# Reading a nanobody interface against a yeast protease propeptide/inhibitor

The site on this protease propeptide/inhibitor from Saccharomycetales poses a mixed chemical problem. Its strands and loops display hydrophobic side chains beside charged ones, so a binder must cover the first kind without leaving the second buried and unpaired.

Target sequence: MSQPSKSSFIFRCKESTGDEELSKLKQDVVGKGGTITHEYTLFKGFAATLPEDSVTALEEHPHIEAVEKDQEVKIQ

Starting nanobody (VHH), 116 residues: EVKLVESGGGLVQPGGSLRLSCAASGSISRFSFIGWYRQTPGKQRDLVADISGSGRETYGDSVKGRFTISRDNTKNTVYLQMNSLKPEDTAVYYCYGLLGLTDVYWGQGTQVTVSS

The two are predicted to dock like this:
Amino acid sequence: MSQPSKSSFIFRCKESTGDEELSKLKQDVVGKGGTITHEYTLFKGFAATLPEDSVTALEEHPHIEAVEKDQEVKIQ
Amino acid sequence: EVKLVESGGGLVQPGGSLRLSCAASGSISRFSFIGWYRQTPGKQRDLVADISGSGRETYGDSVKGRFTISRDNTKNTVYLQMNSLKPEDTAVYYCYGLLGLTDVYWGQGTQVTVSS
């Protein structure tokens, strides 16, 4: 039984990112089929699960400093 | 049983340089981010620099162009080269690492003092 492959990613935002821009970025991730799993206080950023082919465009987002893949997690 | 141990702090004159080291007890490639925060009395810890598992470097605005982070995965060590030091850089520098998605580890800190 084949399921869309999703992985966990950490989205690190630039420290200059405002709260409104961060919220819009999280909404964009959800709109691409992602799920926000953790919100960081140590730095501006969040963790989310989403399909790997949706992540590539986000890596070039102007508010994104880095996108880091966690260990691959196969959901179902 | 993850341990992070800082070294290399000390007293330096303005304009001088120091190199901090942070040795990890395990493979540093497992950290999503590893690097340095600093803290002055009465203030929260501020990001100095970190490096991601994929090798992306992030710097605080006040240190860009003066500090360089690097890592040596074979020695499980992260380095912070601090050049053109200013009195404002005086702080306790803490190594930190984010293991996986949520596990944050801190070292005990090393004092850097920039004064004439």

Numbering is sequential along each chain, not by an antibody scheme. Every structure and outcome here is a computational prediction rather than an observation.

Initially, binder F33 lies against target I10, R12, F43 and E68. CDR2 supplies a salt bridge from D50 to target R12 and hydrogen bonds to target E68. CDR3 reaches target H38 and Y40, while binder Y37, Y96, V104 and W106 surround target L42. Each mutant is made from, and compared with, the best design so far, called the reference.

## S32P + L98N + T102V

What happens when CDR1 and CDR3 change together? Binder S32 grazes target I10 and E68, L98 rests on target Y40 and F43, and T102 meets target H38.

Result: The mutant comes out far behind in the prediction, with no reliable docking position. A polar amide may suit the aromatic patch poorly, or proline may distort CDR1; the effects cannot be separated.

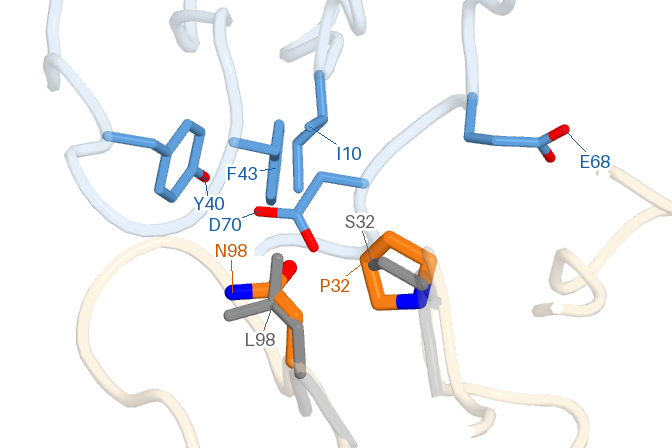
L98N and S32P near target I10, Y40, F43, E68 and D70, with old side chains gray, new ones orange and target residues blue. These views use one predicted model apiece and draw its polar contacts as dashes; some don't hold up in repeat predictions, and the text doesn't count them.

## S32N + S52G + L101I

How does the site take an amide, a glycine and a leucine isomer? Binder S32 makes only glancing contact, and S52 hydrogen-bonds to target E68. L101 touches target S8, I10 and D70, with a backbone hydrogen bond to target Y40.

Result: Superior by the score, this mutant becomes the reference. N32 hydrogen-bonds to target D70 and the Q71 backbone. I101 keeps its backbone bond and lies among target I10, H38, A47 and D70. G52 gives up serine's bond, but the binder's G53 backbone now engages target E68. Any of these changes may contribute.

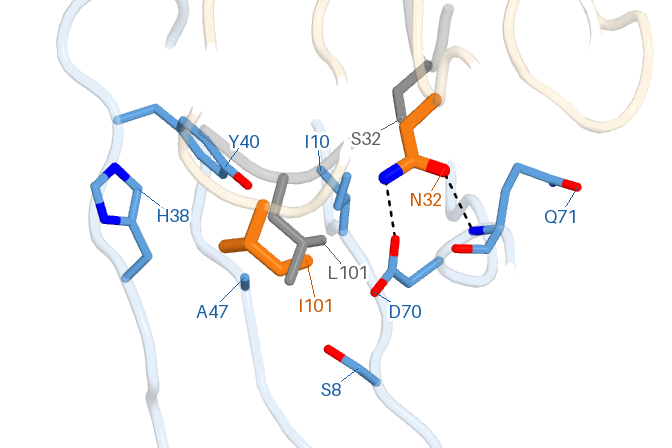
L101I and S32N among target I10, H38, Y40, A47, D70 and Q71.

## S54G

Does this hydroxyl matter? Binder S54 hydrogen-bonds to target E68 through both side chain and backbone.

Result: The mutant falls behind in the prediction. Glycine retains only the backbone bond, and binder R56 loses its bond to the target E65 backbone. The hydroxyl probably helps satisfy the carboxylate and steady the loop.

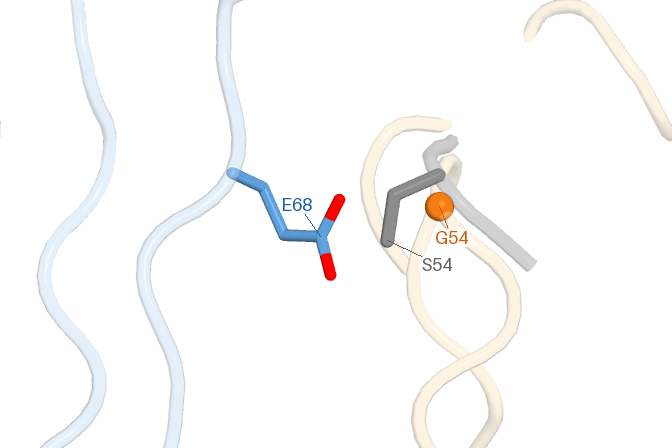
S54G beside target E68.

## L98D

Can an acid replace this leucine? In the reference, binder L98 sits against target Y40.

Result: The substitution is far inferior by the score, and the model finds no convincing complex. Burying a carboxylate against an aromatic ring probably costs hydration while sacrificing hydrophobic contact.

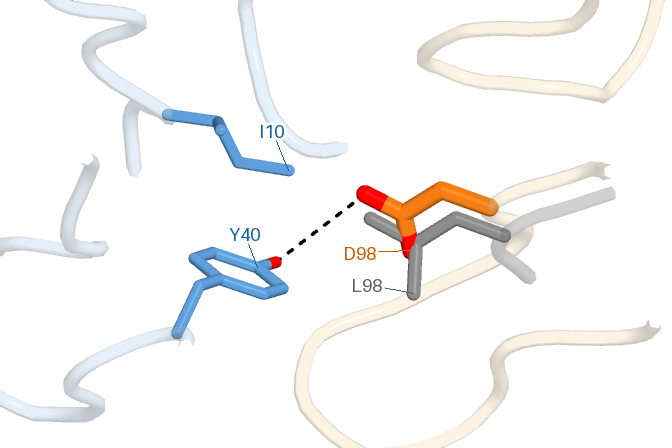
L98D near target I10 and Y40.

## G53I + Y96D + L98V

What follows from branched side chains and a new acid? Binder G53 bonds through its backbone to target E68, Y96 covers target L42, and L98 touches target Y40.

Result: The prediction puts this mutant far behind. D96 forms a salt bridge with target R12 and V98 contacts target Y40 and F43, but I53 loses the backbone bond. Binder Y37 also releases the target L42 backbone. The interface appears to shift, at a cost the new salt bridge does not repay.

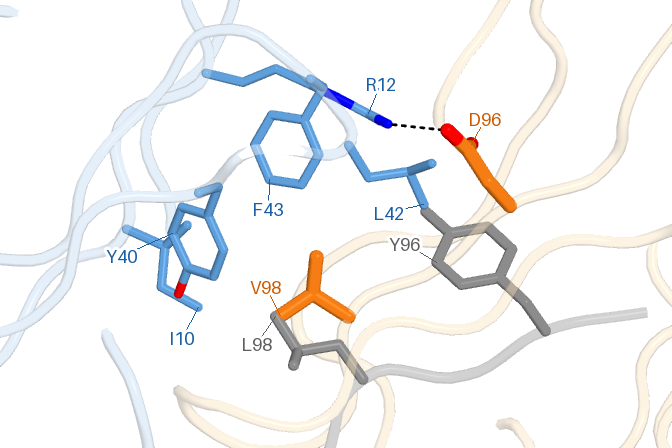
L98V and Y96D with target R12, Y40, L42 and F43.

## R30I

What if a charge at the rim becomes hydrophobic? Binder R30 only brushes target Q71.

Result: The mutant comes out ahead in the prediction and is the new reference. I30 settles against target V73, the backbones of binder S29 and F31 bond to target Q71, and binder L99 reaches target I75. Isoleucine likely suits this hydrophobic end of the target, helping the neighbors settle too.

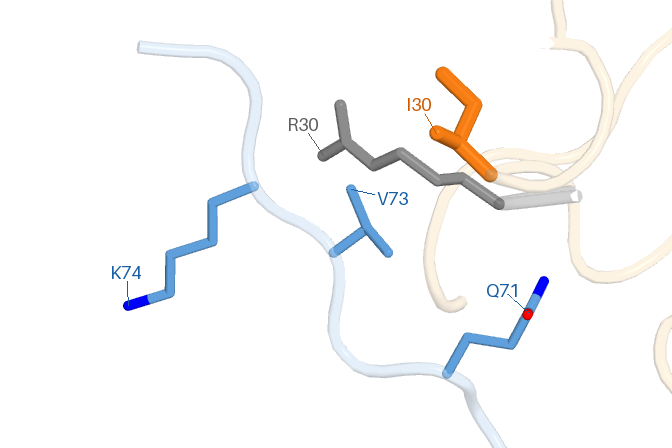
R30I near target Q71, V73 and K74.

## G53I

How does this substitution behave alone? The backbone of binder G53 hydrogen-bonds to target E68.

Result: By the score, it is inferior. I53 touches target E68 and Q71, and binder R56 gains a salt bridge with target E65, but the backbone bond disappears. A side chain branched so near the main chain may disfavor the turn that bond requires.

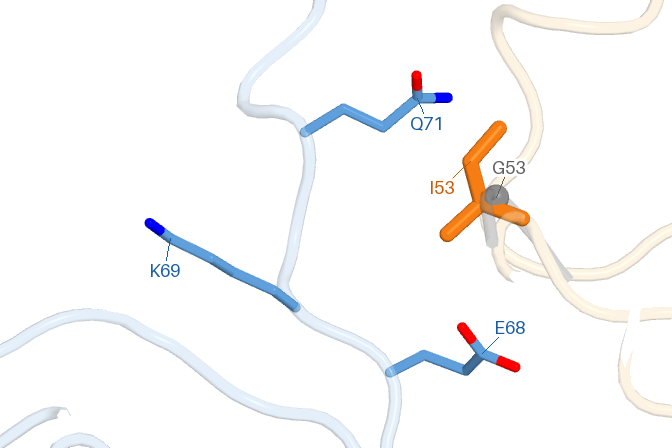
G53I beside target E68, K69 and Q71.

## T58F + L99V + D103N

What comes of adding a ring, shortening a leucine and removing a charge? Binder T58 touches target R12, L99 meets target V73 and I75, and D103 has no lasting target contact.

Result: The mutant is level in the prediction, so the reference stands. F58 spreads over target R12, E65 and A66, whereas V99 and N103 have no stable partner. Gains and losses may cancel.

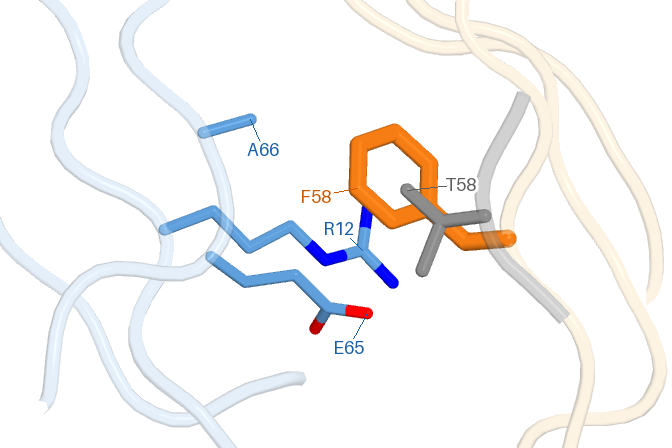
T58F with target R12, E65 and A66.

## G53Y + Y96R + V104N

How do larger or more polar residues fare here? Binder G53 bonds to target E68, Y96 now just skims target R12, and V104 touches target L42.

Result: The score is essentially unchanged, and the reference stays. Y53 keeps the backbone bond and reaches target Q71, so glycine is not the only workable residue there. That contact may offset R96 approaching the like-charged target R12 and N104 drawing back from target L42.

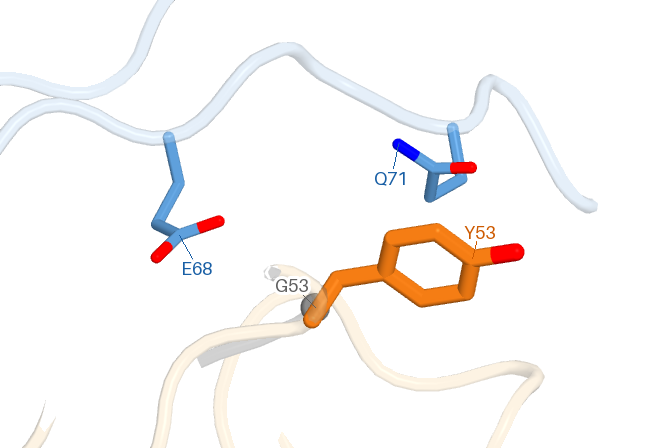
G53Y beside target E68 and Q71.

## F33Y + D50E + G53K

Is there room for an extra hydroxyl, a longer acid and a lysine? Binder F33 contacts target I10, F43 and E68, D50 pairs with target R12, and G53 bonds to target E68.

Result: This mutant is far inferior by the score. Those contacts all survive, but binder S29, I30 and F31 lose hold of target Q71 and V73. CDR1 may be displaced, although the contacts do not reveal which substitution is responsible.

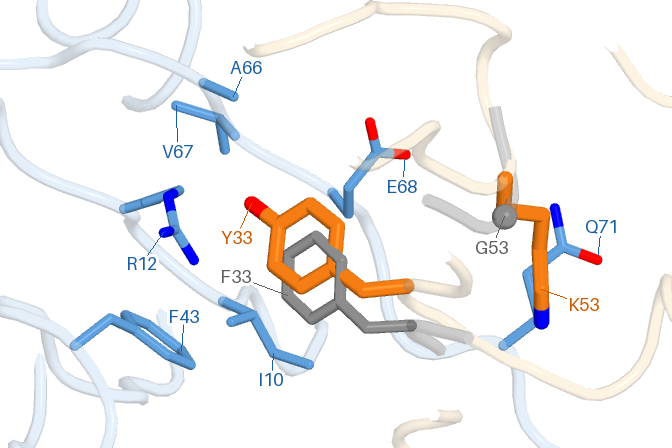
F33Y and G53K with target I10, R12, F43, E68 and Q71.

## F33D

Could an acid serve this close to target R12? Binder F33 lies on target I10, F43 and E68.

Result: The mutant lands far behind in the prediction, without a dependable binding geometry. Aspartate probably leaves the hydrophobic patch uncovered and brings negative charge toward target E68.

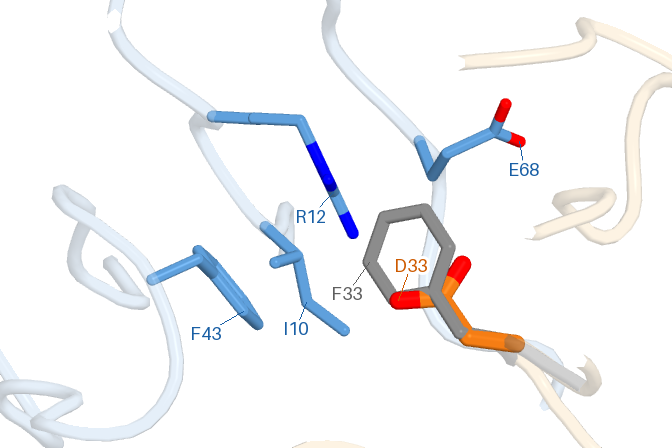
F33D, laid onto the earlier design's pose, with target I10, R12, F43 and E68.

## I101Y

Does a phenol ring fit here? Binder I101 nestles among target I10, H38, A47 and D70, its backbone bonded to target Y40.

Result: The score rates the mutant far inferior. Y101 hydrogen-bonds to target S8 and D70 but loses the I10 contact and the backbone bond, while binder I30 leaves target V73. The ring seems too large to let the loop seat properly.

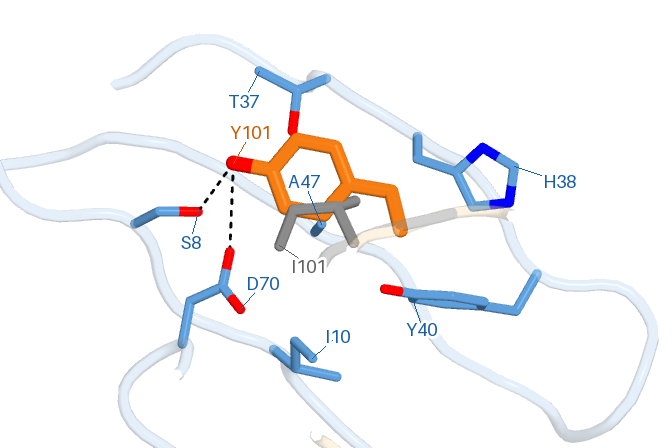
I101Y among target S8, I10, H38, Y40, A47 and D70.

## S29L + T58I + T102V

What happens when hydroxyl-bearing residues turn aliphatic? The backbone of binder S29 bonds to target Q71, T58 touches target R12, and T102 touches target H38.

Result: This mutant is ahead in the prediction and takes over as the reference. I58 spans target R12 and E65, V102 keeps the H38 contact, and L29 only grazes target Q71. Binder F33 and D50 close on target R12, and R56 forms a salt bridge with target E65. Snugger packing around the arginine is a plausible cause, though no substitution is isolated.

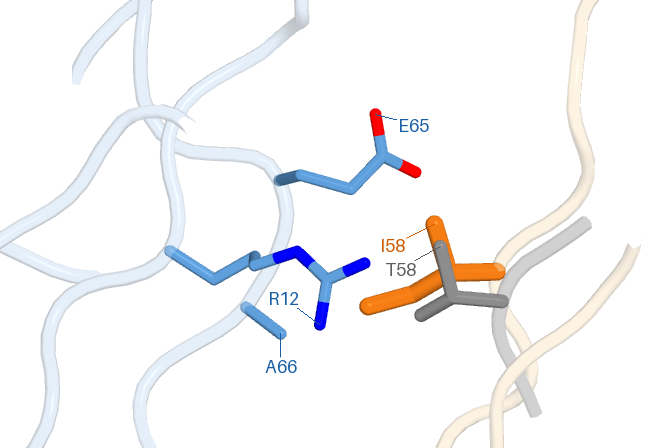
T58I with target R12, E65 and A66.

## L29Y + D50S + G52L

What does trading an acid for bulk elsewhere do? Binder L29 and G52 lightly touch target Q71 and E68, respectively, and D50 forms the salt bridge with target R12.

Result: The mutant trails far behind in the prediction. Y29 reaches target V73 and L52 presses on target E68, but S50 scarcely meets target R12. The missing salt bridge is a likely cost, and crowding at binder position 52 may add to it.

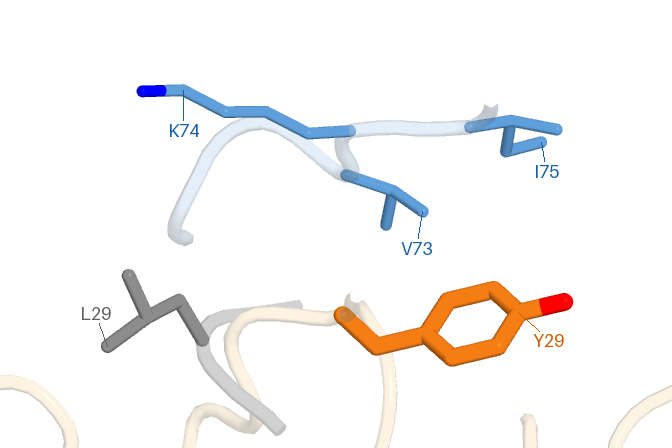
L29Y near target V73, K74 and I75, with the old binder laid onto the new pose.

## G52E

Is there a place for another acid in CDR2? Binder G52 makes only faint contact with target E68.

Result: The mutant is inferior by the score. E52 forms a salt bridge with target R12 but also sits against target E68, and binder F33 and D50 lose their packing on the arginine. Repulsion and crowding probably outweigh the new pairing.

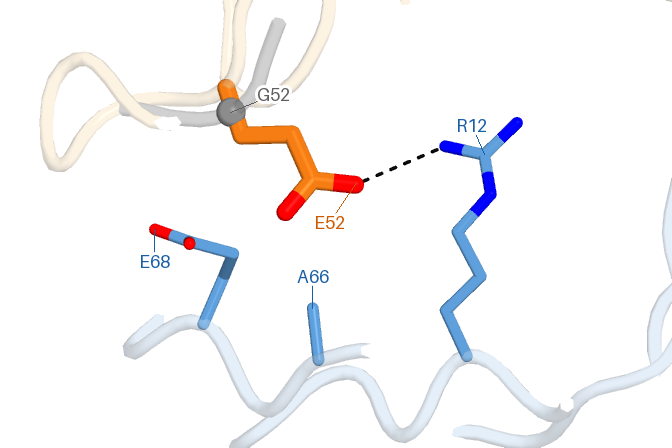
G52E with target R12, A66 and E68.

## I58E

What about an acid farther along the strand? Binder I58 lies across target R12 and E65.

Result: It comes out behind in the prediction. E58 touches the same residues but forms no salt bridge, and places its charge near target E65, which loses its salt bridge with binder R56. Like-charge repulsion is the probable reason.

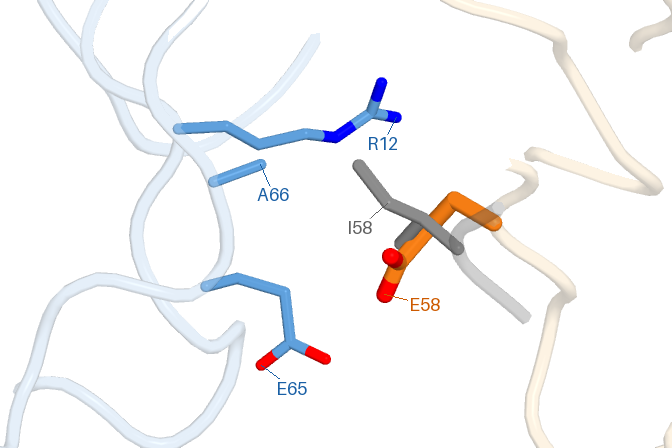
I58E with target R12, E65 and A66.

## L29F + G52R + I101F

Can the interface accommodate larger residues in every CDR? Binder L29 skims target Q71, G52 skims target E68, and I101 occupies the hollow by target I10 and A47.

Result: Far inferior by the score, the mutant yields no trustworthy pose. F101 may overfill the hollow, as tyrosine seemed to, and R52 may clash or repel target R12. Neither is tested alone.

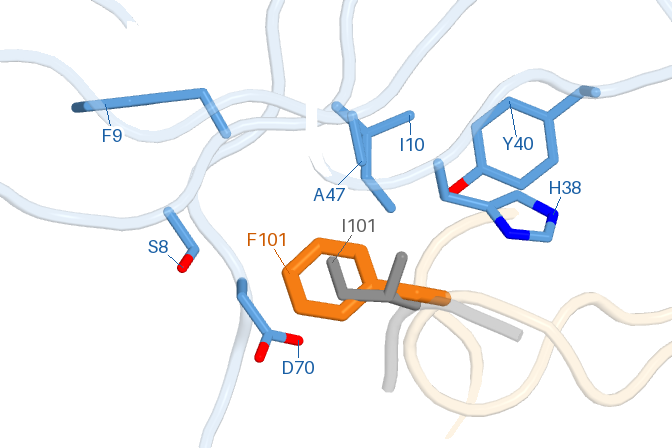
I101F among target I10, H38, Y40, A47 and D70.

## N32M + G53N + S54Y

How does this polar network respond to longer side chains? Binder N32 hydrogen-bonds to target D70 and the Q71 backbone, while G53 and S54 bond to target E68.

Result: The prediction leaves this mutant far behind. M32 lies along target I10, E68, K69 and D70, while N53 and Y54 make only glancing contacts. All the hydrogen bonds from these positions vanish, probably leaving the target's acids poorly satisfied.

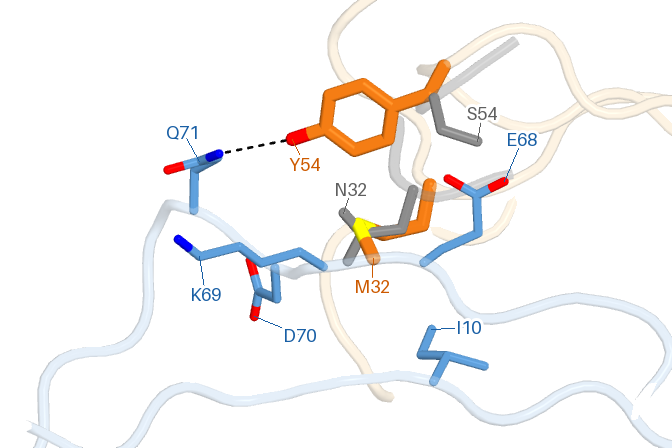
N32M and S54Y with target I10, E68, K69, D70 and Q71.

## I58Y

What does an aromatic side chain do here on its own? Binder I58 contacts target R12 and E65.

Result: The two designs are about even by the score, and the reference is kept. Y58 adds contact with target A66 and a hydrogen bond to target E68, while binder D50 packs less closely on target R12 and Y96 leaves target L42. The exchange appears balanced.

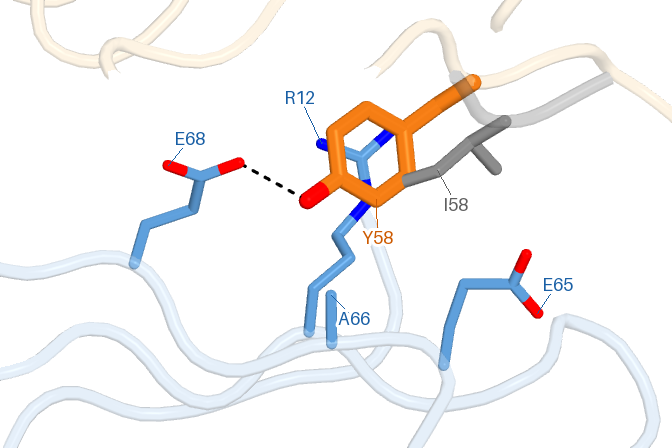
I58Y with target R12, E65, A66 and E68.

## The final design

The best design carries S29L + R30I + S32N + S52G + T58I + L101I + T102V. It comes out far ahead of the start in the prediction, with a confidently modelled interface.

Final sequence: EVKLVESGGGLVQPGGSLRLSCAASGSILIFNFIGWYRQTPGKQRDLVADIGGSGREIYGDSVKGRFTISRDNTKNTVYLQMNSLKPEDTAVYYCYGLLGIVDVYWGQGTQVTVSS

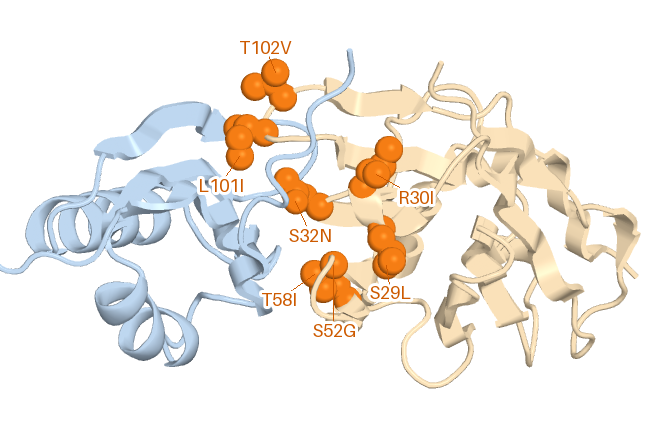
The final complex, with the target pale blue, the binder pale orange and side chains that differ from the start as orange spheres.

## What this target wants

The predictions favor a hydrophobic center: binder F33 over target I10 and F43, L98 against target Y40, and a compact aliphatic residue at 101 that preserves the backbone bond to Y40. At the edges, binder I30 and L99 cover target V73 and I75, while Y37, Y96 and W106 enclose target L42.

Around that center, they favor well-placed polar partners: binder D50 for target R12, N32 for target D70 and Q71, R56 for target E65, and the G53 backbone and S54 hydroxyl for target E68. Only S54 among these side chains is tested alone. Binder position 52 does best small, and 58 accepts aliphatic or aromatic residues.

The predictions argue against acids at binder positions 33, 52, 58 and 98, rings at 101, and isoleucine at 53. On this surface, a new salt bridge or hydrogen bond seldom seems to repay the disruption of an existing fit.